User: Which surface of the target does this nanobody cover? The target is leucine-rich repeat-containing protein 51 from Euacanthomorphacea.

Target: MYGPPVDLSFNNMRCLAGALSQVPRSGLRPLSMNADNKYLSRSLRLCNNKITSVEGLQLTLSHFLAQPSKLGWLDLSFNKLTCIDRVLCELRELRVLYLHGNRIWNLSGVDKLVELQHLHTITLHGNAIENYKGYRRHVISALPQLKRMDFSAVTRQERVMANVRRPHRSRDTKADHSSQC

Starting nanobody: DVQLVESGGGLVHPGGSLRLSCAASGRTEDTFAMGWFRQAPGKDREFVAAIDFIFDKTYYADSVQGRFTISRDNDKNSVYLQMNSLKPEDTAVYYCAASDAGYVGKRVEDYDYWGRGTQVTVSS

The two are predicted to dock like this:
Amino acid sequence: MYGPPVDLSFNNMRCLAGALSQVPRSGLRPLSMNADNKYLSRSLRLCNNKITSVEGLQLTLSHFLAQPSKLGWLDLSFNKLTCIDRVLCELRELRVLYLHGNRIWNLSGVDKLVELQHLHTITLHGNAIENYKGYRRHVISALPQLKRMDFSAVTRQERVMANVRRPHRSRDTKADHSSQC
Amino acid sequence: DVQLVESGGGLVHPGGSLRLSCAASGRTEDTFAMGWFRQAPGKDREFVAAIDFIFDKTYYADSVQGRFTISRDNDKNSVYLQMNSLKPEDTAVYYCAASDAGYVGKRVEDYDYWGRGTQVTVSS
């Protein structure tokens, strides 16, 4: 059970270190805690902040959650992220990742998310990458586990078309992209 | 895997009420949403109502808005469909559905698990 989200949205945070001084908003359902005052929830809401980097994400998870490794739902929408950081690949149980409304520009950065074998739902619209030719097809091809993208189900036809081998960008093996994320 | 068990179907007069129940069991820790679809003879399966387990937000087809109410058990992964002011056009097999995909859709392909269905008949 995901549980109601630990809600840290709309806090004008520029970095995740600021989250450690925050008290989550109350929702319709109360947040359950363990004996160590950690939330049992598997859901974290960080949307509508000014976050530029997910540096410190593991520390934030450990601060709030009883089981950080079980995080299943993460909302990072409407922030200022410029890339898909490899730190996100450490969230092995993640099923839902919202990244829409950020500043992500490197489409091939999506490819690393293949390591999240349970990632069934992603949003990436409202980023510069949405304007790339073949944007949706690239994401579907890169993420065979994906069931839904940008709030729209991945159809059988789309999956079939994405399985046709397409040329990647000619320099898609550039490890030098570390400066871009 | 998730198993879904419907109950509460039956025969009712026009204007009457009926309450459907659906219980989810098995590996329910990742269930994001549950809902109801219906299929009248000779027609496609259509969305009726859904509720998400993150925000308890409810969703309804236009044809049932204001007459049907979806709710959930606060203790379990169980949902209920209260059907009021029933009409003959509500006659269908009603299917419970569950999704672990993290988004509540109104299409059959948006749901991962299905019950066997329960018959609702609205007739004089």
């Amino acid at each position: 059970m995901y549980g109601p989200p630990v809600d840290l949205s709309f806090n004008n945070m520029r970095c995740l270190a600021g989250a450690l001084s925050q008290v989550p908003r109350s929702g319709l359902r109360p947040l359950s805690m363990n004996a160590d005052n950690k939330y049992l929830s598997r859901s974290l809401r960080l949307c509508n902040n000014k976050i530029t980097s997910v540096e410190g994400l593991q520390l934030t998870l450990s601060h709030f959650l009883a089981q950080p490794s079980k995080l299943g739902w993460l909302d990072l929408s409407f922030n200022k992220l410029t890339c898909i950081d490899r730190v996100l690949c450490e969230l092995r149980e993640l099923r839902v990742l919202y990244l829409h409304g950020n500043r992500i520009w490197n489409l091939s950065g999506v490819d690393k998310l293949v390591e999240l074998q349970h990632l069934h739902t992603i949003t990436l619209h409202g980023n510069a990458i949405e304007n790339y030719k073949g944007y949706r097809r690239h994401v579907i091809s890169a993420l065979p586990q994906l069931k839904r993208m940008d709030f729209s189900a991945v159809t059988r036809q789309e999956r079939v078309m994405a399985n046709v081998r397409r040329p990647h960008r000619s320099r898609d093996t550039k490890a030098d992209h570390s400066s871009q994320c | 895997d998730v198993q879904l068990v419907e109950s509460g179907g039956g025969l009712v007069h026009p204007g009457g009420s009926l309450r459907l129940s659906c219980a989810a069991s098995g590996r329910t820790e990742d269930t994001f949403a549950m809902g109801w679809f219906r299929q009248a003879p000779g027609k496609d399966r259509e969305f009726v109502a859904a509720i998400d387990f993150i925000f308890d937000k409810t969703y309804y087809a236009d044809s049932v808005q204001g007459r049907f109410t979806i709710s959930r058990d606060n203790d379990k992964n169980s949902v209920y469909l209260q059907m009021n002011s029933l009409k003959p056009e509500d006659t269908a097999v009603y299917y419970c559905a569950a999704s672990d995909a993290g988004y509540v859709g109104k299409r059959v392909e948006d749901y991962d698990y299905w019950g066997r269905g329960t018959q609702v008949t609205v007739s004089s």

Reply: The modelled site spans several strands and nearby loops, including the target's amino terminus. All structures and binding outcomes here are computed rather than measured. Numbering runs sequentially along each chain, not by an antibody scheme. Each trial is compared with the reference, the best design so far.

User: Is Y103S in CDR3 deleterious to binding? The starting nanobody has no reliable placement, so Tyr103's contacts are unknown.

Reply: No, it is predicted to be advantageous and becomes the reference. Ser103 lies against target Arg148 and hydrogen-bonds to it. A smaller side chain may fit more easily here.

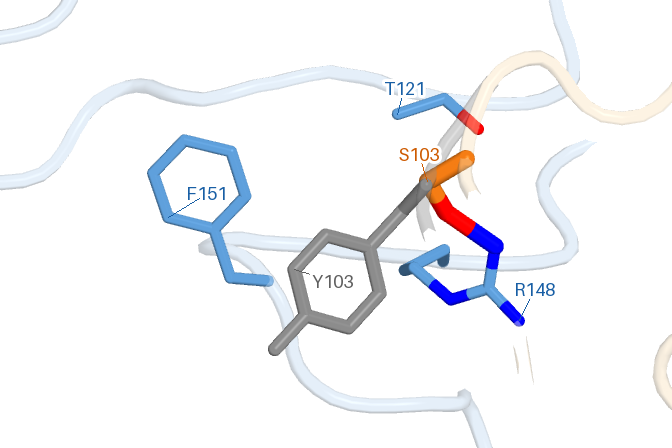
Y103S near target Thr121, Arg148 and Phe151, with the old side chain gray, the new orange and target residues blue. Here and below, any dashes link polar atoms that lie close in one sampled model; the description keeps to bonds found in a majority of the models.

User: Do F53W and D112N undermine the reference? Phe53 touches target Met1 and makes a backbone hydrogen bond to Arg29; Asp112 salt-bridges target Lys147.

Reply: Yes, predicted binding falls sharply, with no dependable pose. Extra bulk or the lost charge could be responsible.

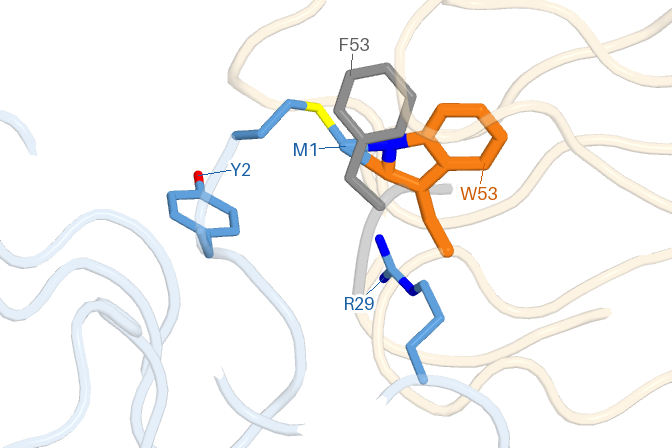
F53W near target Met1, Tyr2 and Arg29.

User: Is G102I likely to hurt? Gly102 just grazes target Val96 and Thr121.

Reply: Yes, it is predicted to hurt badly, leaving the placement uncertain. CDR3 may need glycine's small size or backbone freedom here.

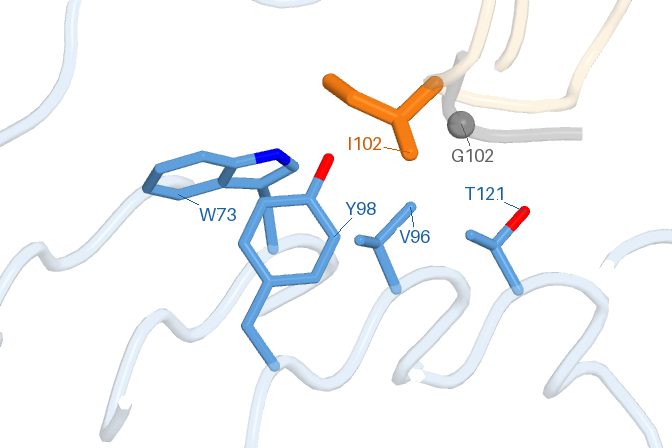
G102I near target Trp73, Val96, Tyr98 and Thr121.

User: Do F53W, F55D and S103L make the binder less effective? Phe53 meets target Met1 and Arg29, Phe55 rests on target Pro5 and Trp73, and Ser103 holds target Arg148.

Reply: Yes, less effective in the prediction, with no clear pose. Placing a charge on a nonpolar patch may be costly, but the changes aren't separated.

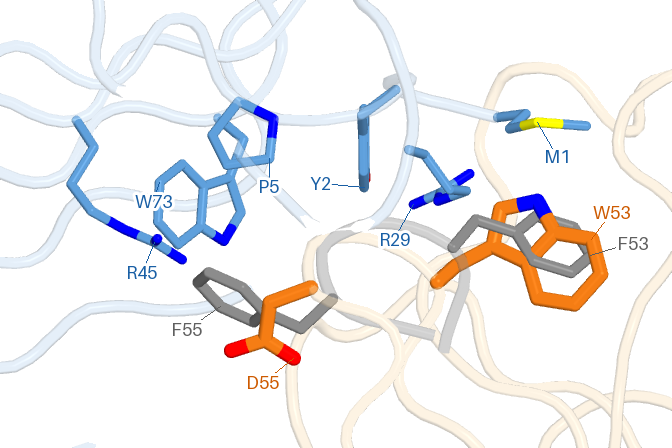
F53W and F55D near target Met1, Pro5, Arg29 and Trp73.

User: Would T28I with I54W give a stronger or weaker binder? Thr28 pairs backbones with target Met1; Ile54 nestles against target Tyr2, Pro5 and Trp73.

Reply: Much weaker, as modelled, and no trustworthy complex emerges. Tryptophan may crowd that patch, though T28I could contribute.

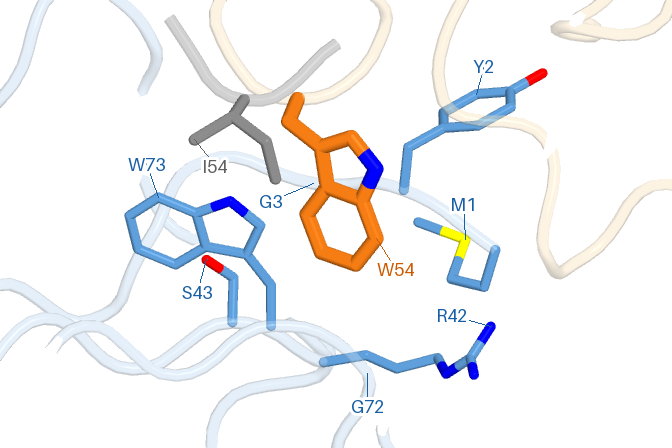
I54W near target Tyr2, Gly3, Ser43 and Trp73.

User: Would ordering R107N give me a better binder? Arg107 only brushes target Ala153.

Reply: No, an equivalent one is expected, so the reference stays. Asn107 makes no lasting contact, suggesting a peripheral position.

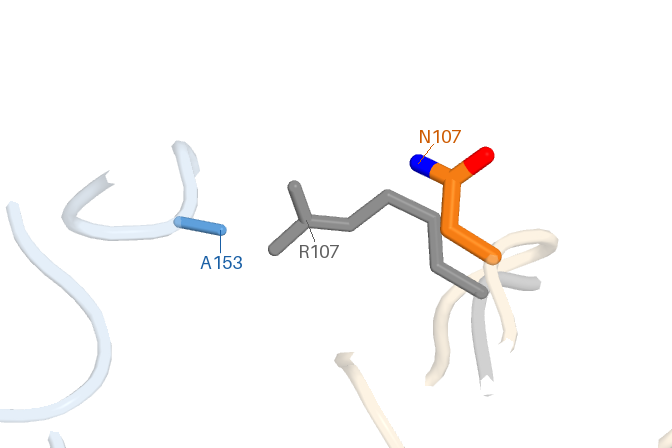
R107N near target Ala153.

User: Are T31M, A33D and S103L deleterious together? Thr31 skims target Met1 and Tyr2, Ala33 has no regular partner, and Ser103 hydrogen-bonds to target Arg148.

Reply: No, they improve predicted binding, and all three carry forward. Met31 leans on target Met1 and pairs backbones with Tyr2. Leu103 covers target Arg148 and Phe151, with a backbone hydrogen bond to Arg148. Asp33 stays unengaged. The added packing may outweigh binder Arg27 approaching the like-charged target Arg95, but no single change can take the credit.

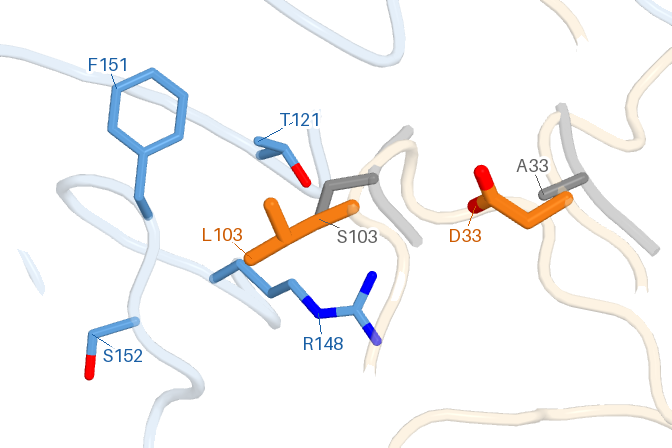
S103L and A33D, with target Thr121, Arg148, Phe151 and Ser152.

User: Do D30Y, D100E and V104L undermine that? Asp30 salt-bridges target Arg42 and Arg95, Asp100 bridges target Arg95 and Lys147, and Val104 grazes target Arg148.

Reply: Yes, computed binding worsens. Tyr30 gains packing and a hydrogen bond to target Lys70's backbone, but forfeits both salt bridges. Glu100 touches target His120 and bridges only Arg95, while Leu104 disengages. Binder Leu103 also loses its hydrogen bond. Extra packing apparently fails to replace the charge pairs.

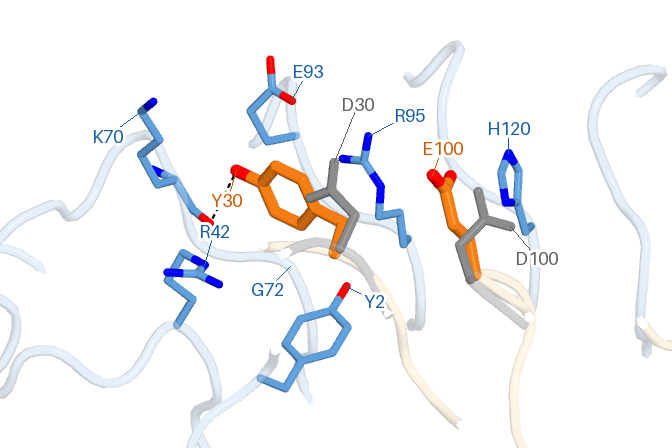
D30Y and D100E near target Arg42, Lys70, Arg95 and His120.

User: Is M31I likely to hurt the interaction? In CDR1, Met31 contacts target Met1 and the backbone of Tyr2.

Reply: No, it is predicted to help and joins the reference. Ile31 keeps both contacts, while binder Ile54 loses a backbone hydrogen bond to target Arg29. The contacts don't explain the gain.

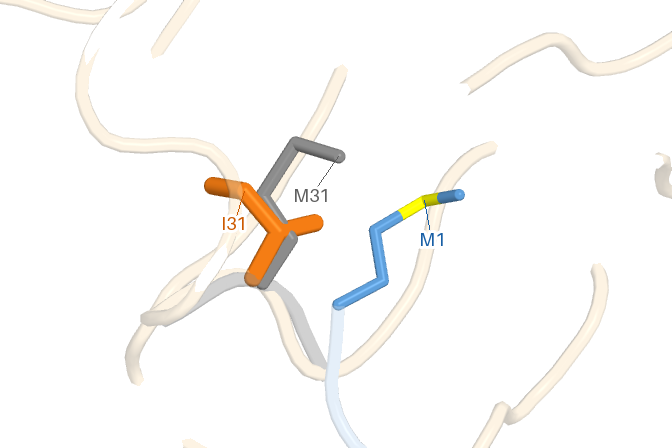
M31I beside target Met1.

User: Does K106R make the binder less effective? Lys106, in CDR3, has no consistent target contact.

Reply: No, it is modelled as about equally effective and isn't adopted. Arg106 also finds no partner, which probably explains the tie.

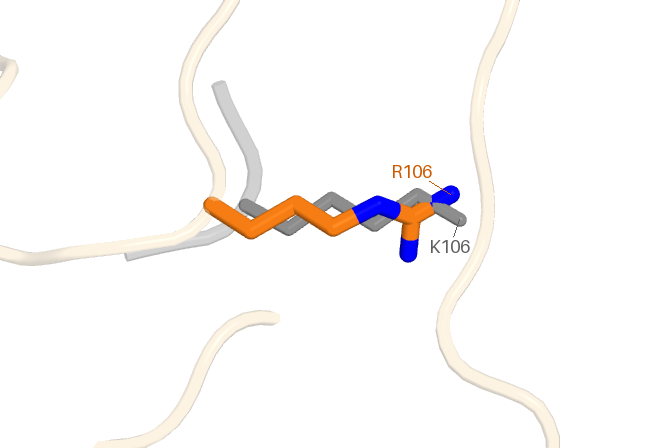
K106R, with no target residue close enough to draw.

User: Would A101G be stronger or weaker? Ala101 rests against target Lys147 and makes a backbone hydrogen bond to Thr121.

Reply: Weaker, by prediction. Gly101 keeps the bond but loses the packing, although binder Asp100 gains a backbone bond to target His120. Alanine's methyl group probably supplies useful contact or steadies the loop.

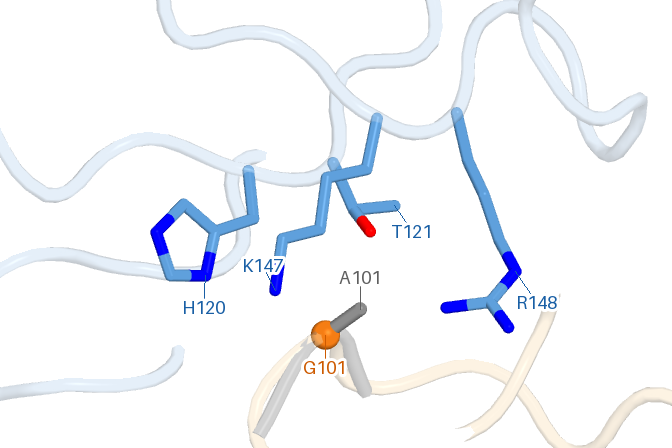
A101G near target His120, Thr121, Lys147 and Arg148.

User: Would ordering F53W, D100E and D110G give me a better binder? Phe53 touches target Met1, Asp100 pairs with target Arg95 and Lys147, and Asp110 with target Arg148.

Reply: No, a far worse one is expected, with no convincing pose. Disturbing two acidic anchors is a plausible cause, though every combination containing Trp53 so far also fares poorly.

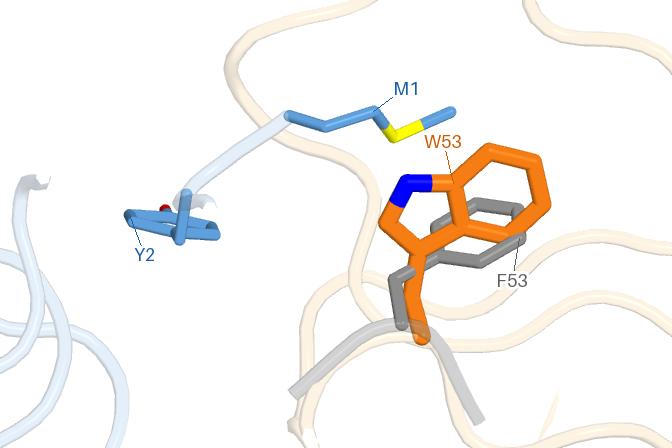
F53W near target Met1 and Tyr2.

User: Are F55E and D112Y deleterious? Phe55 lies on target Pro5 and Trp73; Asp112 pairs with target Lys147.

Reply: Yes, severely so in the prediction. Glu55 salt-bridges target Arg45, but Tyr112 has no stable partner, and binder Ile31 releases target Met1 and Tyr2. The new bridge seemingly cannot repay the lost aromatic packing and lysine pairing.

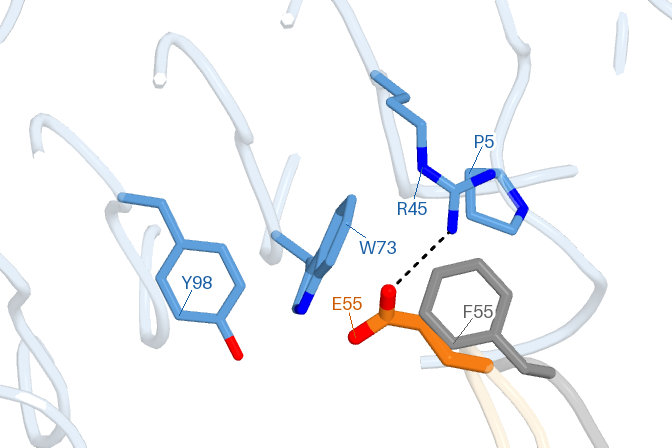
F55E near target Pro5, Arg45, Trp73 and Tyr98.

User: Does D56G undermine the reference? Asp56, in CDR2, salt-bridges target Arg29.

Reply: Yes, modelled binding declines. Gly56 hardly reaches that arginine. Binder Ile54 regains its backbone bond there and Ala101 meets target Arg148, but the missing charge pair probably matters more.

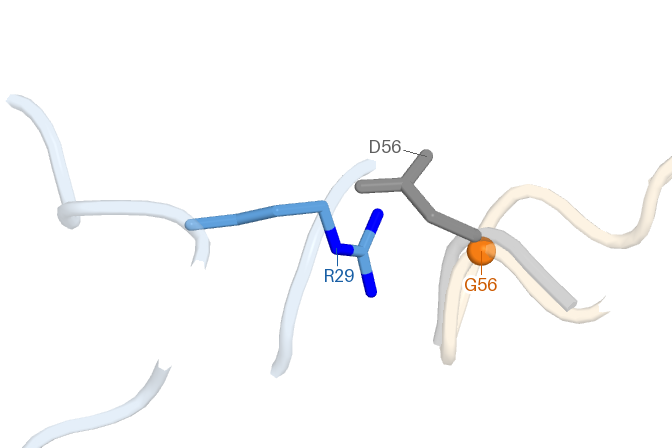
D56G beside target Arg29.

User: Are A101G and L103F likely to hurt? Ala101 contacts target Thr121 and Lys147; Leu103 contacts target Arg148 and Phe151.

Reply: Yes, they are expected to hurt. Phe103 keeps leucine's contacts, but Gly101 loses target Lys147, and other losses include binder Asp110's salt bridge to target Arg148. A101G is already unfavorable alone, and phenylalanine doesn't rescue it.

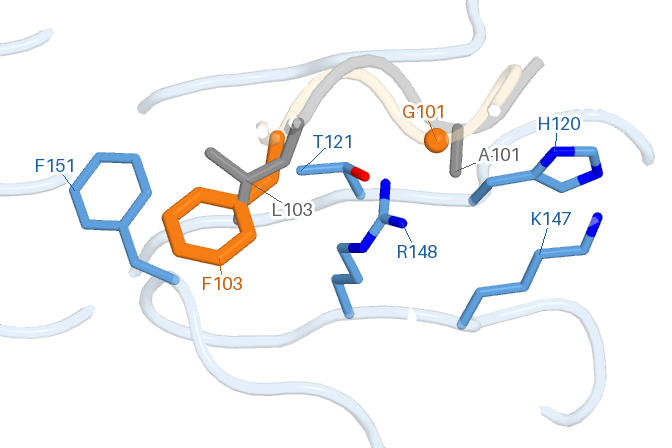
A101G and L103F near target Thr121, Lys147, Arg148 and Phe151.

User: Do D52E and K106R render the binder less effective? Neither Asp52, in CDR2, nor Lys106 steadily touches the target.

Reply: No, it is predicted to be more effective, and both are kept. Neither new residue engages the target. Binder Ile54 recovers its backbone bond to target Arg29, while Ile31 slips off target Met1. Since K106R alone is neutral, D52E probably helps indirectly, perhaps by adjusting CDR2.

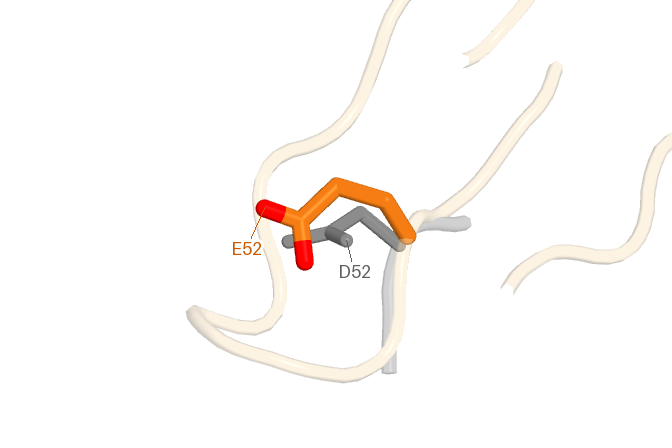
D52E, with no target residue within drawing range.

User: Would I54L with G102N be stronger or weaker? Ile54 contacts target Tyr2, Pro5, Trp73 and Arg29; Gly102 lightly touches target Val96, Tyr98 and Thr121.

Reply: Far weaker, as computed. Leu54 retains only target Pro5 and Trp73, and Asn102 hydrogen-bonds to that tryptophan. Binder Phe53 and Arg72 both lose target Tyr2. As with G102I, a side chain at 102 may displace the loop, though I54L could share the blame.

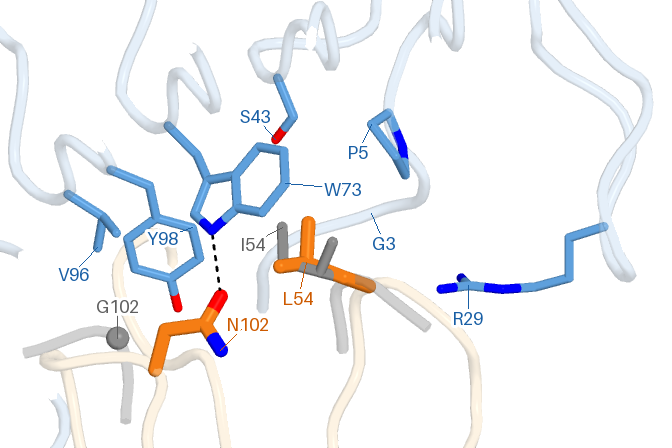
I54L and G102N near target Pro5, Arg29, Trp73, Val96 and Tyr98.

User: Which design is best overall?

Reply: The one carrying T31I, A33D, D52E, Y103L and K106R. It has a confidently modelled interface and is predicted to bind far better than the start.

Final nanobody: DVQLVESGGGLVHPGGSLRLSCAASGRTEDIFDMGWFRQAPGKDREFVAAIEFIFDKTYYADSVQGRFTISRDNDKNSVYLQMNSLKPEDTAVYYCAASDAGLVGRRVEDYDYWGRGTQVTVSS

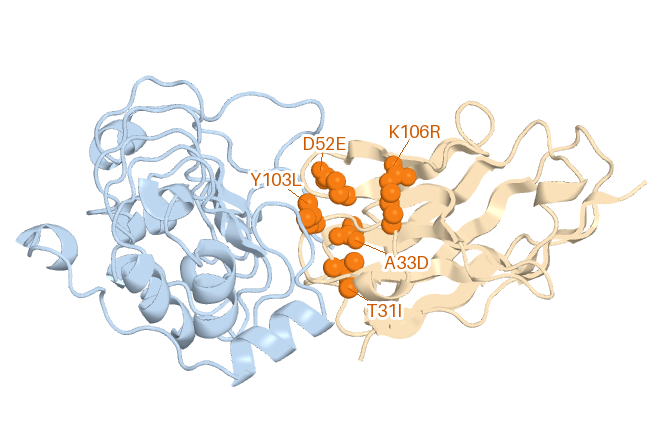
The final complex, with the target pale blue, the binder pale orange and side chains differing from the start as orange spheres.

User: What does this target want from a binder?

Reply: The predictions favor aspartates facing its basic residues: binder Asp30 with target Arg42 and Arg95, Asp56 with Arg29, Asp100 with Arg95 and Lys147, Asp110 with Arg148, and Asp112 with Lys147.

They also favor nonpolar packing by binder Phe32, Phe53, Ile54 and Phe55 across target Met1, Tyr2, Pro5 and Trp73, while binder Thr28 and Ile31 pair backbones with the target's amino terminus. CDR3 does best with alanine at 101, glycine at 102 and leucine at 103, and Glu52 appears to support the interface indirectly.

They argue against removing those acidic anchors, trimming Ala101 or enlarging Gly102. Tryptophan at 53 or 54 and acids at 55 also look unfavorable, though that evidence comes only from combined changes.